# Design review: a minibinder against a Mycobacteriaceae transposase

The target is a transposase from Mycobacteriaceae.

Target sequence: MPFLGCDHGSVAVGGLPEIDVARVQRWCAGQVPEHVRDQVRVECDVAPRHLTICECRPPWREDFGPDWTRFPIARLHYTKATGLWTLYWRDSNEKYHRYAPLDPSPQVQDLLDYLDARADPIFWG

Starting binder sequence: GHKEELEKVAKIASEEDPRYKEIYEYVKKGEYRKAFEVLKEKFDPYEPASAQLWQAFRRVLRELQ

Co-folded model of the target and the binder:
Amino acid sequence: MPFLGCDHGSVAVGGLPEIDVARVQRWCAGQVPEHVRDQVRVECDVAPRHLTICECRPPWREDFGPDWTRFPIARLHYTKATGLWTLYWRDSNEKYHRYAPLDPSPQVQDLLDYLDARADPIFWG
Amino acid sequence: GHKEELEKVAKIASEEDPRYKEIYEYVKKGEYRKAFEVLKEKFDPYEPASAQLWQAFRRVLRELQ
């Protein structure tokens, strides 16, 4: 069982790099102009090893319930051992798949730029 | 499943607003990509019915992957 003393540095145990998390959260907040926030929002769900970017929209009709929908556009997974962020997408059965066309990157911004480019409809549609 | 839900949403939208009838017709034929392209090209994504259809289409698109 490989165990190294990598818990001595400033790397948070079970946590994500705080600067990267803040960058993704700011990116999410910037996706939607203030004047349309009652019609659409982009939010970031923070978990120990990943960030999930969701597009959220208000309910259309009473019979669809009162809750905003949350659609997972993409997931950013952080691998602590390598310091790399990897892009994932969630299929219709709620399983996540690595997005093979984009290599993992130490710069989370590279993944955000890829999403902004709308190069693949699997994310935004 | 997701296709049945999409058809339900499209049917309701088309019954309330004839503009959505073309989308519903494509959905009934199983031409989901064509239906979604019509939605993206001709409809305001912030209109509530259109927004609901976007989410339903995305789920079907991911099922087709």

Every structure and every effect on binding described here is a computed prediction, and none is measured.

1. The first trial mutates the starting binder, Y to T at position 46 and R to K at position 62, and is predicted to bind worse. Binder Y46 rests against target Q39 and V40, while threonine only grazes target E55 and R57. Binder R62 lies against target F71 and I122 and hydrogen-bonds to the target backbone at P72, I73, R90, I122 and F123. Lysine, lacking arginine's branched array of donors, holds no lasting contact. The binder also shifts, and the two mutations' effects cannot be separated. The starting design remains the reference, the best so far, on which each trial builds.

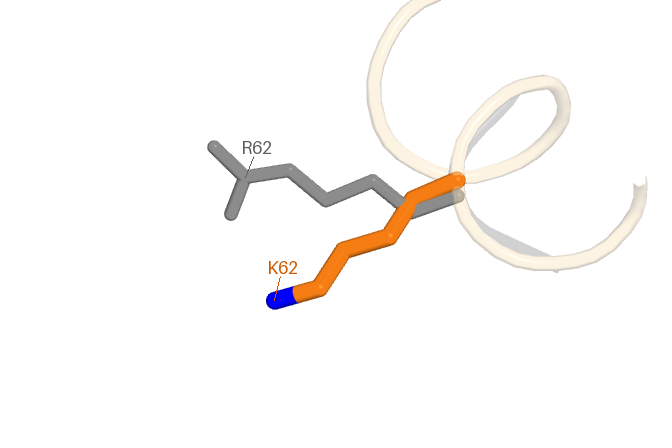
R to K at position 62, with the old binder laid onto the new pose, the old side chain gray and the new one orange; target residues, blue in close-ups, are too distant to appear. The close-ups each come from a single predicted structure, whose polar contacts are dashed; a bond that most other predictions lack is treated as absent in the text.

2. Mutating K to R at position 40 is inferior by the score. Either side chain merely brushes target G125. Elsewhere, target F71 gains contact with binder R59 and loses it with binder Q55, but the contacts offer no clear explanation.

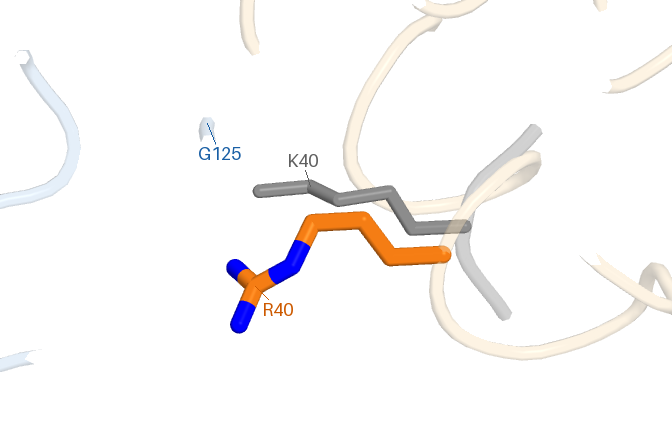
K to R at position 40, beside target G125.

3. With E to K at position 63, the design is predicted to bind far worse. Binder E63 has only marginal contact with target S92, yet the lysine variant cannot be placed reliably on the target. The charge reversal may matter, since so faint a contact does not explain the loss.

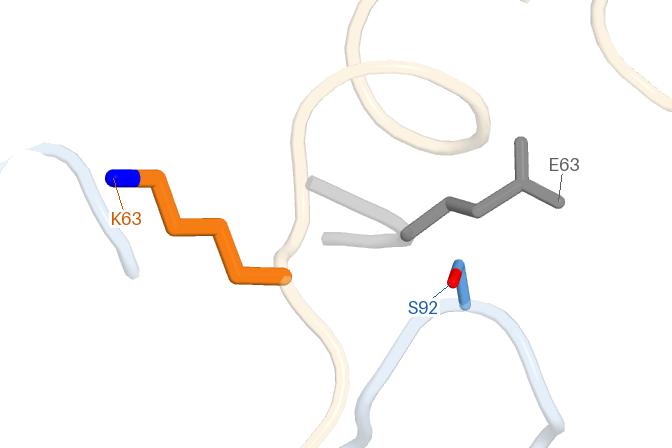
E to K at position 63, beside target S92.

4. E to D at position 16 is predicted to stabilize the complex and becomes the reference. Both acids form a salt bridge from the binder's first helix to target R61. Binder I12, Q55 and R59 gain contact with target F64, R57 and F71, respectively, while binder Y46, P48 and Q52 lose target Q39, W60 and F64. The shorter aspartate may hold the same bridge with the helix better seated.

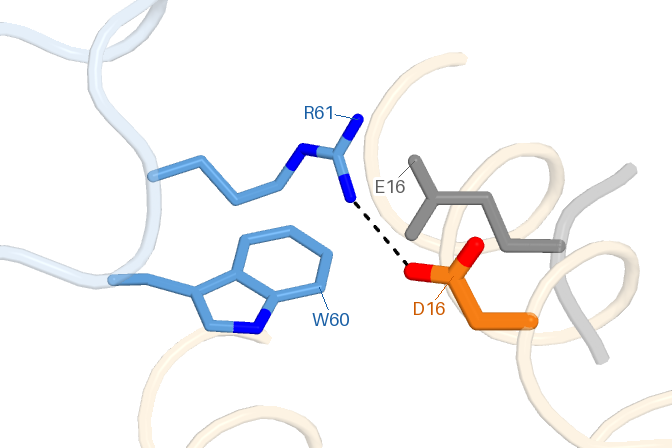
E to D at position 16, with target W60 and R61.

5. A to P at position 49 is predicted to bind worse than the new reference. Both residues sit against target W60 from the loop before the binder's fourth helix. Binder W54 gains target R57, but binder I12 loses target F64. Proline's constrained backbone may disturb the fit around these target aromatics.

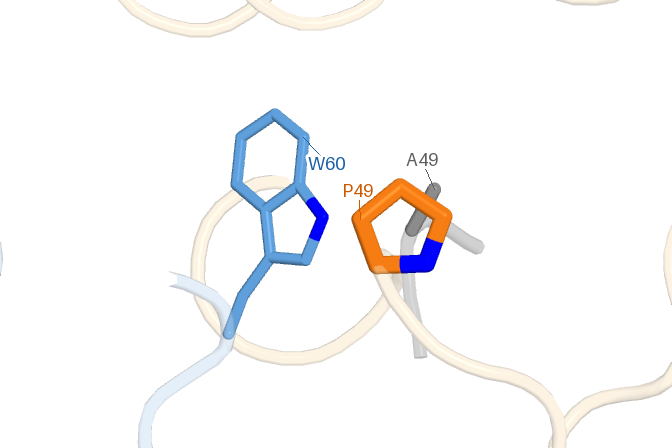
A to P at position 49, with target W60.

6. D to R at position 16 is predicted to destabilize the complex greatly. The reference's aspartate pairs with target R61, whereas the variant has no dependable binding arrangement. Replacing that attraction with repulsion between two arginines is the likely cause.

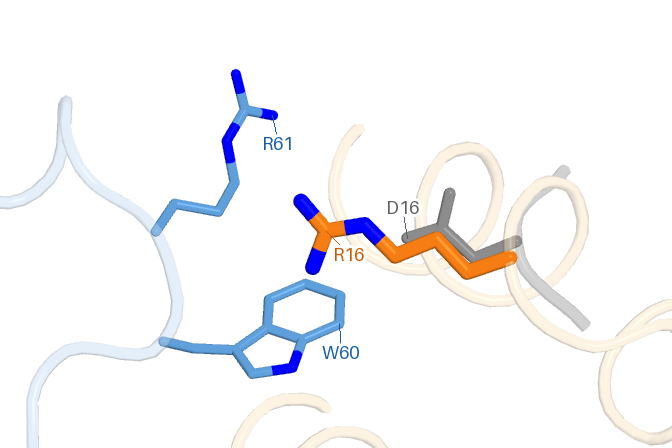
D to R at position 16, with target W60 and R61.

7. Mutating E to Q at position 63 is inferior by the score. Glutamine makes fuller contact with target S92 than glutamate does, so the contacts do not explain the decline. Because the two are similar in size, this result and the lysine trial suggest that the negative charge is useful.

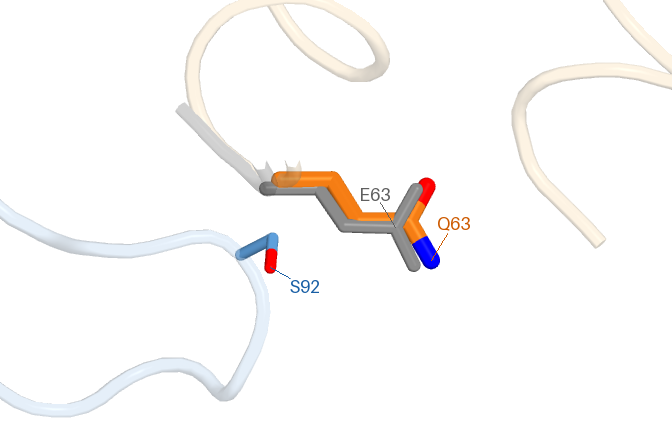
E to Q at position 63, beside target S92.

8. With I to Q at position 12, the design is predicted to bind much worse. From the first helix, binder I12 nestles against target W60, R61 and F64; with glutamine, the binder's placement becomes uncertain. A polar amide is probably a poor substitute for a branched hydrocarbon on this largely aromatic patch.

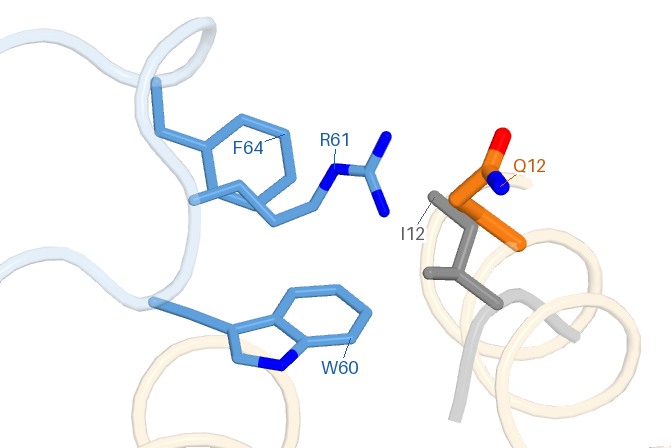
I to Q at position 12, with target W60, R61 and F64.

9. K to E at position 8, together with A to R at position 49, is far inferior by the score. Binder position 8 loses its faint contact with target F64, while R49 still meets target W60, as alanine does. Some contacts form elsewhere, including binder Q52 with target F64, and binder R59 leaves target F71. Arginine may be too bulky for the loop, but this trial isolates neither mutation.

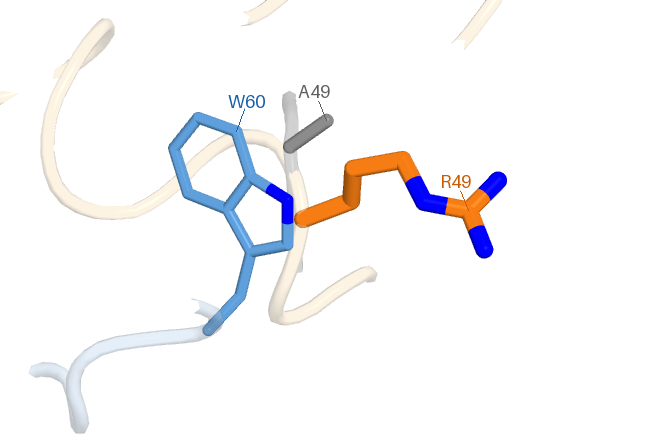
A to R at position 49, with target W60.

10. R to K at position 58 is predicted to bind far worse. Binder R58, in the fourth helix, forms a salt bridge with target E55, lies against target F71 and W124, and hydrogen-bonds to the latter's backbone. Lysine keeps the charge, yet no convincing complex emerges. Arginine's reach and flat guanidinium group appear necessary to make these interactions together.

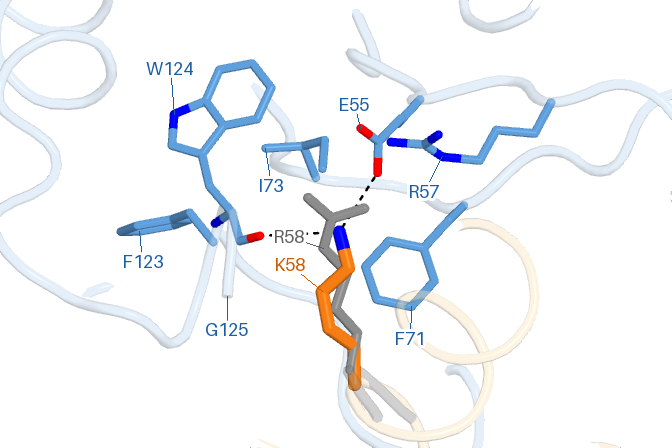
R to K at position 58, among target residues including E55, R57, F71 and W124.

11. Combining Y to R at position 46 with R to E at position 58 is predicted to destabilize the complex severely. In the reference, binder Y46 contacts target V36 and V40, and binder R58 pairs with target E55. The variant has no trustworthy placement. It brings a charge to nonpolar valines and sets an acid opposite an acid, and either could be responsible.

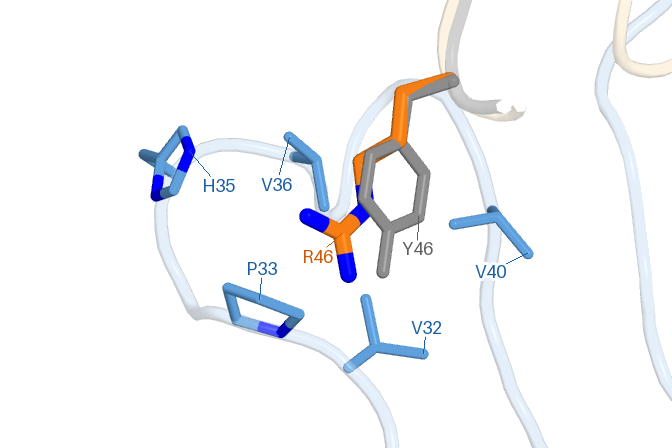
Y to R at position 46, with the variant laid onto the earlier design's pose, near target V32, P33, H35, V36 and V40.

12. A to V at position 49 is far inferior by the score. Alanine's methyl group fits against target W60, while valine leaves the binding geometry unresolved. Together with the proline result, this suggests that the loop has little tolerance for extra bulk or backbone restriction at this position.

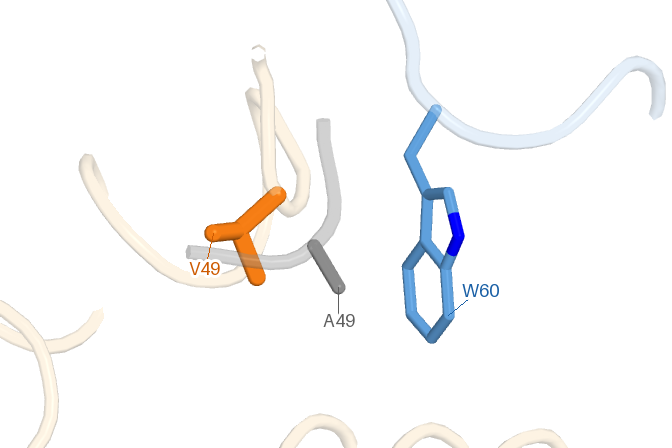
A to V at position 49, with target W60.

13. E to P at position 47 is predicted to bind better and joins D16 in the reference. The glutamate has no persistent target partner, and proline only skims target Q39. However, neighbouring binder residues Y46 and P48 regain target Q39 and W60, respectively. Proline may act indirectly, stiffening the loop in a shape that suits the target.

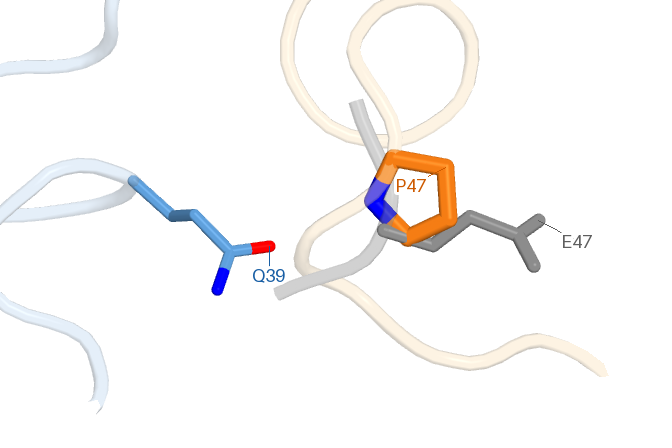
E to P at position 47, beside target Q39.

14. A to G at position 51, with Q to P at position 52, is superior by the score, and both enter the reference. Binder A51 leans on target R57, whereas glycine only brushes target R57, P58 and T69. Binder P52 keeps glutamine's contact with target W60 and adds target F64. Binder W54 and Q55 gain packing against target R57 and T69, although the preceding loop loses contacts, including binder P45's backbone hydrogen bond to target R57. Proline plausibly suits both the start of the fourth helix and the aromatic surface, but neither mutation can be credited alone.

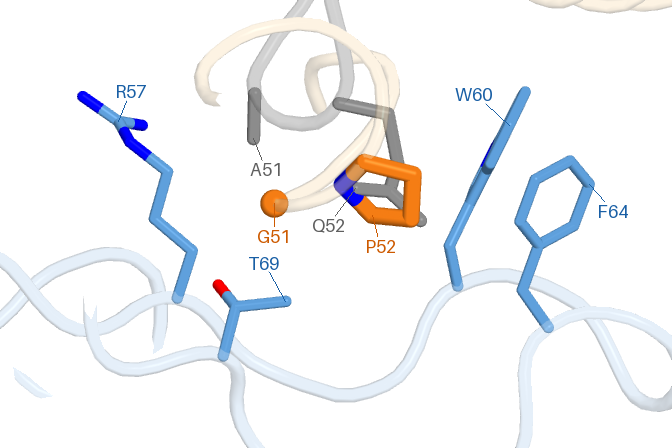
Q to P at position 52 and A to G at position 51, with target R57, W60, F64 and T69.

15. D to E at position 16, with A to L at position 49, is predicted to bind worse. Glutamate keeps the salt bridge to target R61 and adds a hydrogen bond to target W60, and leucine contacts that tryptophan as alanine does. These contacts do not explain the decline, although earlier single mutations favor both aspartate and alanine.

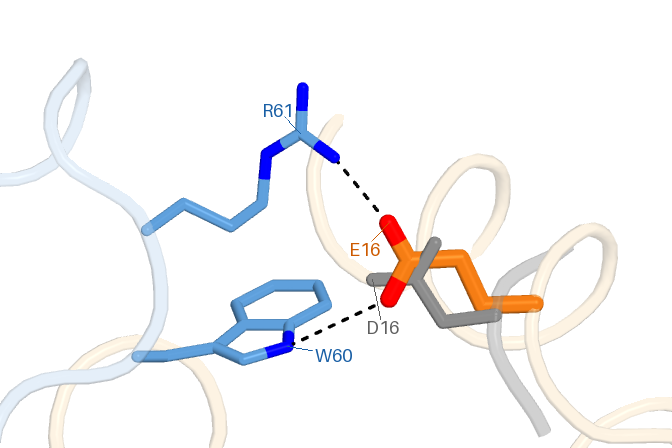
D to E at position 16, with target W60 and R61.

16. E to Y at position 63 is predicted to destabilize the complex greatly. Tyrosine, like glutamate, scarcely reaches target S92, and binder P45 and Y46 even recover their contacts with target R57 and Q39. The contacts give no reason for the loss, but every replacement tried at this position removes the negative charge.

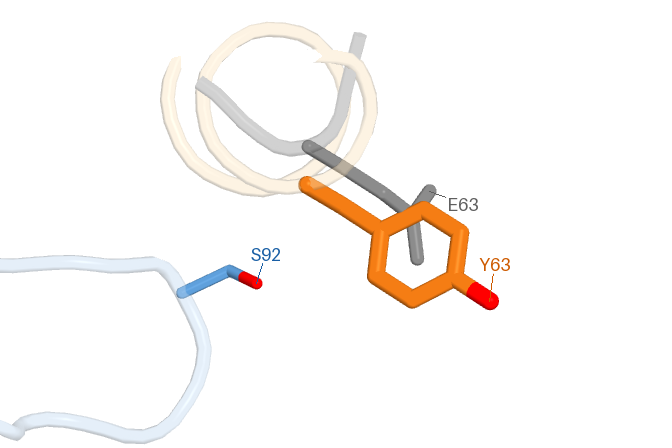
E to Y at position 63, beside target S92.

The best design overall comes from trial 14 and is predicted to bind far better than the start, with a confidently modelled interface. It carries E to D at position 16, E to P at position 47, A to G at position 51 and Q to P at position 52.

Final binder sequence: GHKEELEKVAKIASEDDPRYKEIYEYVKKGEYRKAFEVLKEKFDPYPPASGPLWQAFRRVLRELQ

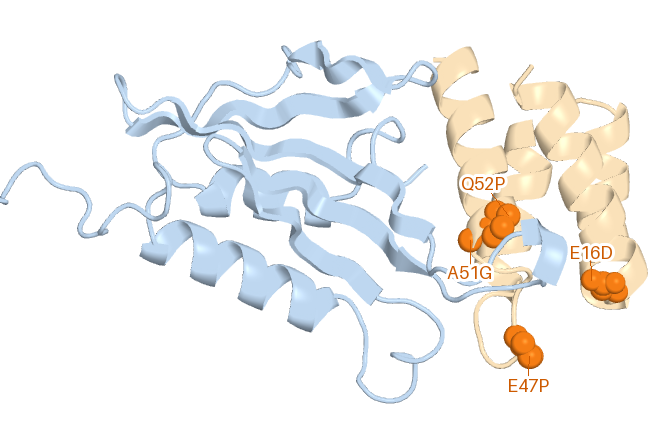
The whole final complex, with the target pale blue, the binder pale orange and side chains that differ from the start as orange spheres.

The predictions favor compact nonpolar side chains around target W60 and F64, supplied by binder V9, I12, A13, A49 and P52. Beside this patch, target R61 is best matched by an acid at binder position 16, with aspartate ahead of glutamate. Proline is favored at binder position 47, while G51 and P52 are supported only as a pair.

Along the fourth helix, the predictions favor arginine at binder position 58, where it engages target E55, F71 and W124. Binder R62 also appears worth keeping for its hydrogen bonds to the target backbone, as does binder Y46, though neither is mutated alone. Binder W54 and Q55 add packing against target R57, T69 and F71. Binder E63 and K40 are preferred over the replacements tried, despite having little direct contact.

By the same predictions, the binder mutations to avoid are a polar residue at position 12, a positive charge at 16, anything larger than alanine at 49, loss of the acid at 63, and even the conservative R to K at position 58.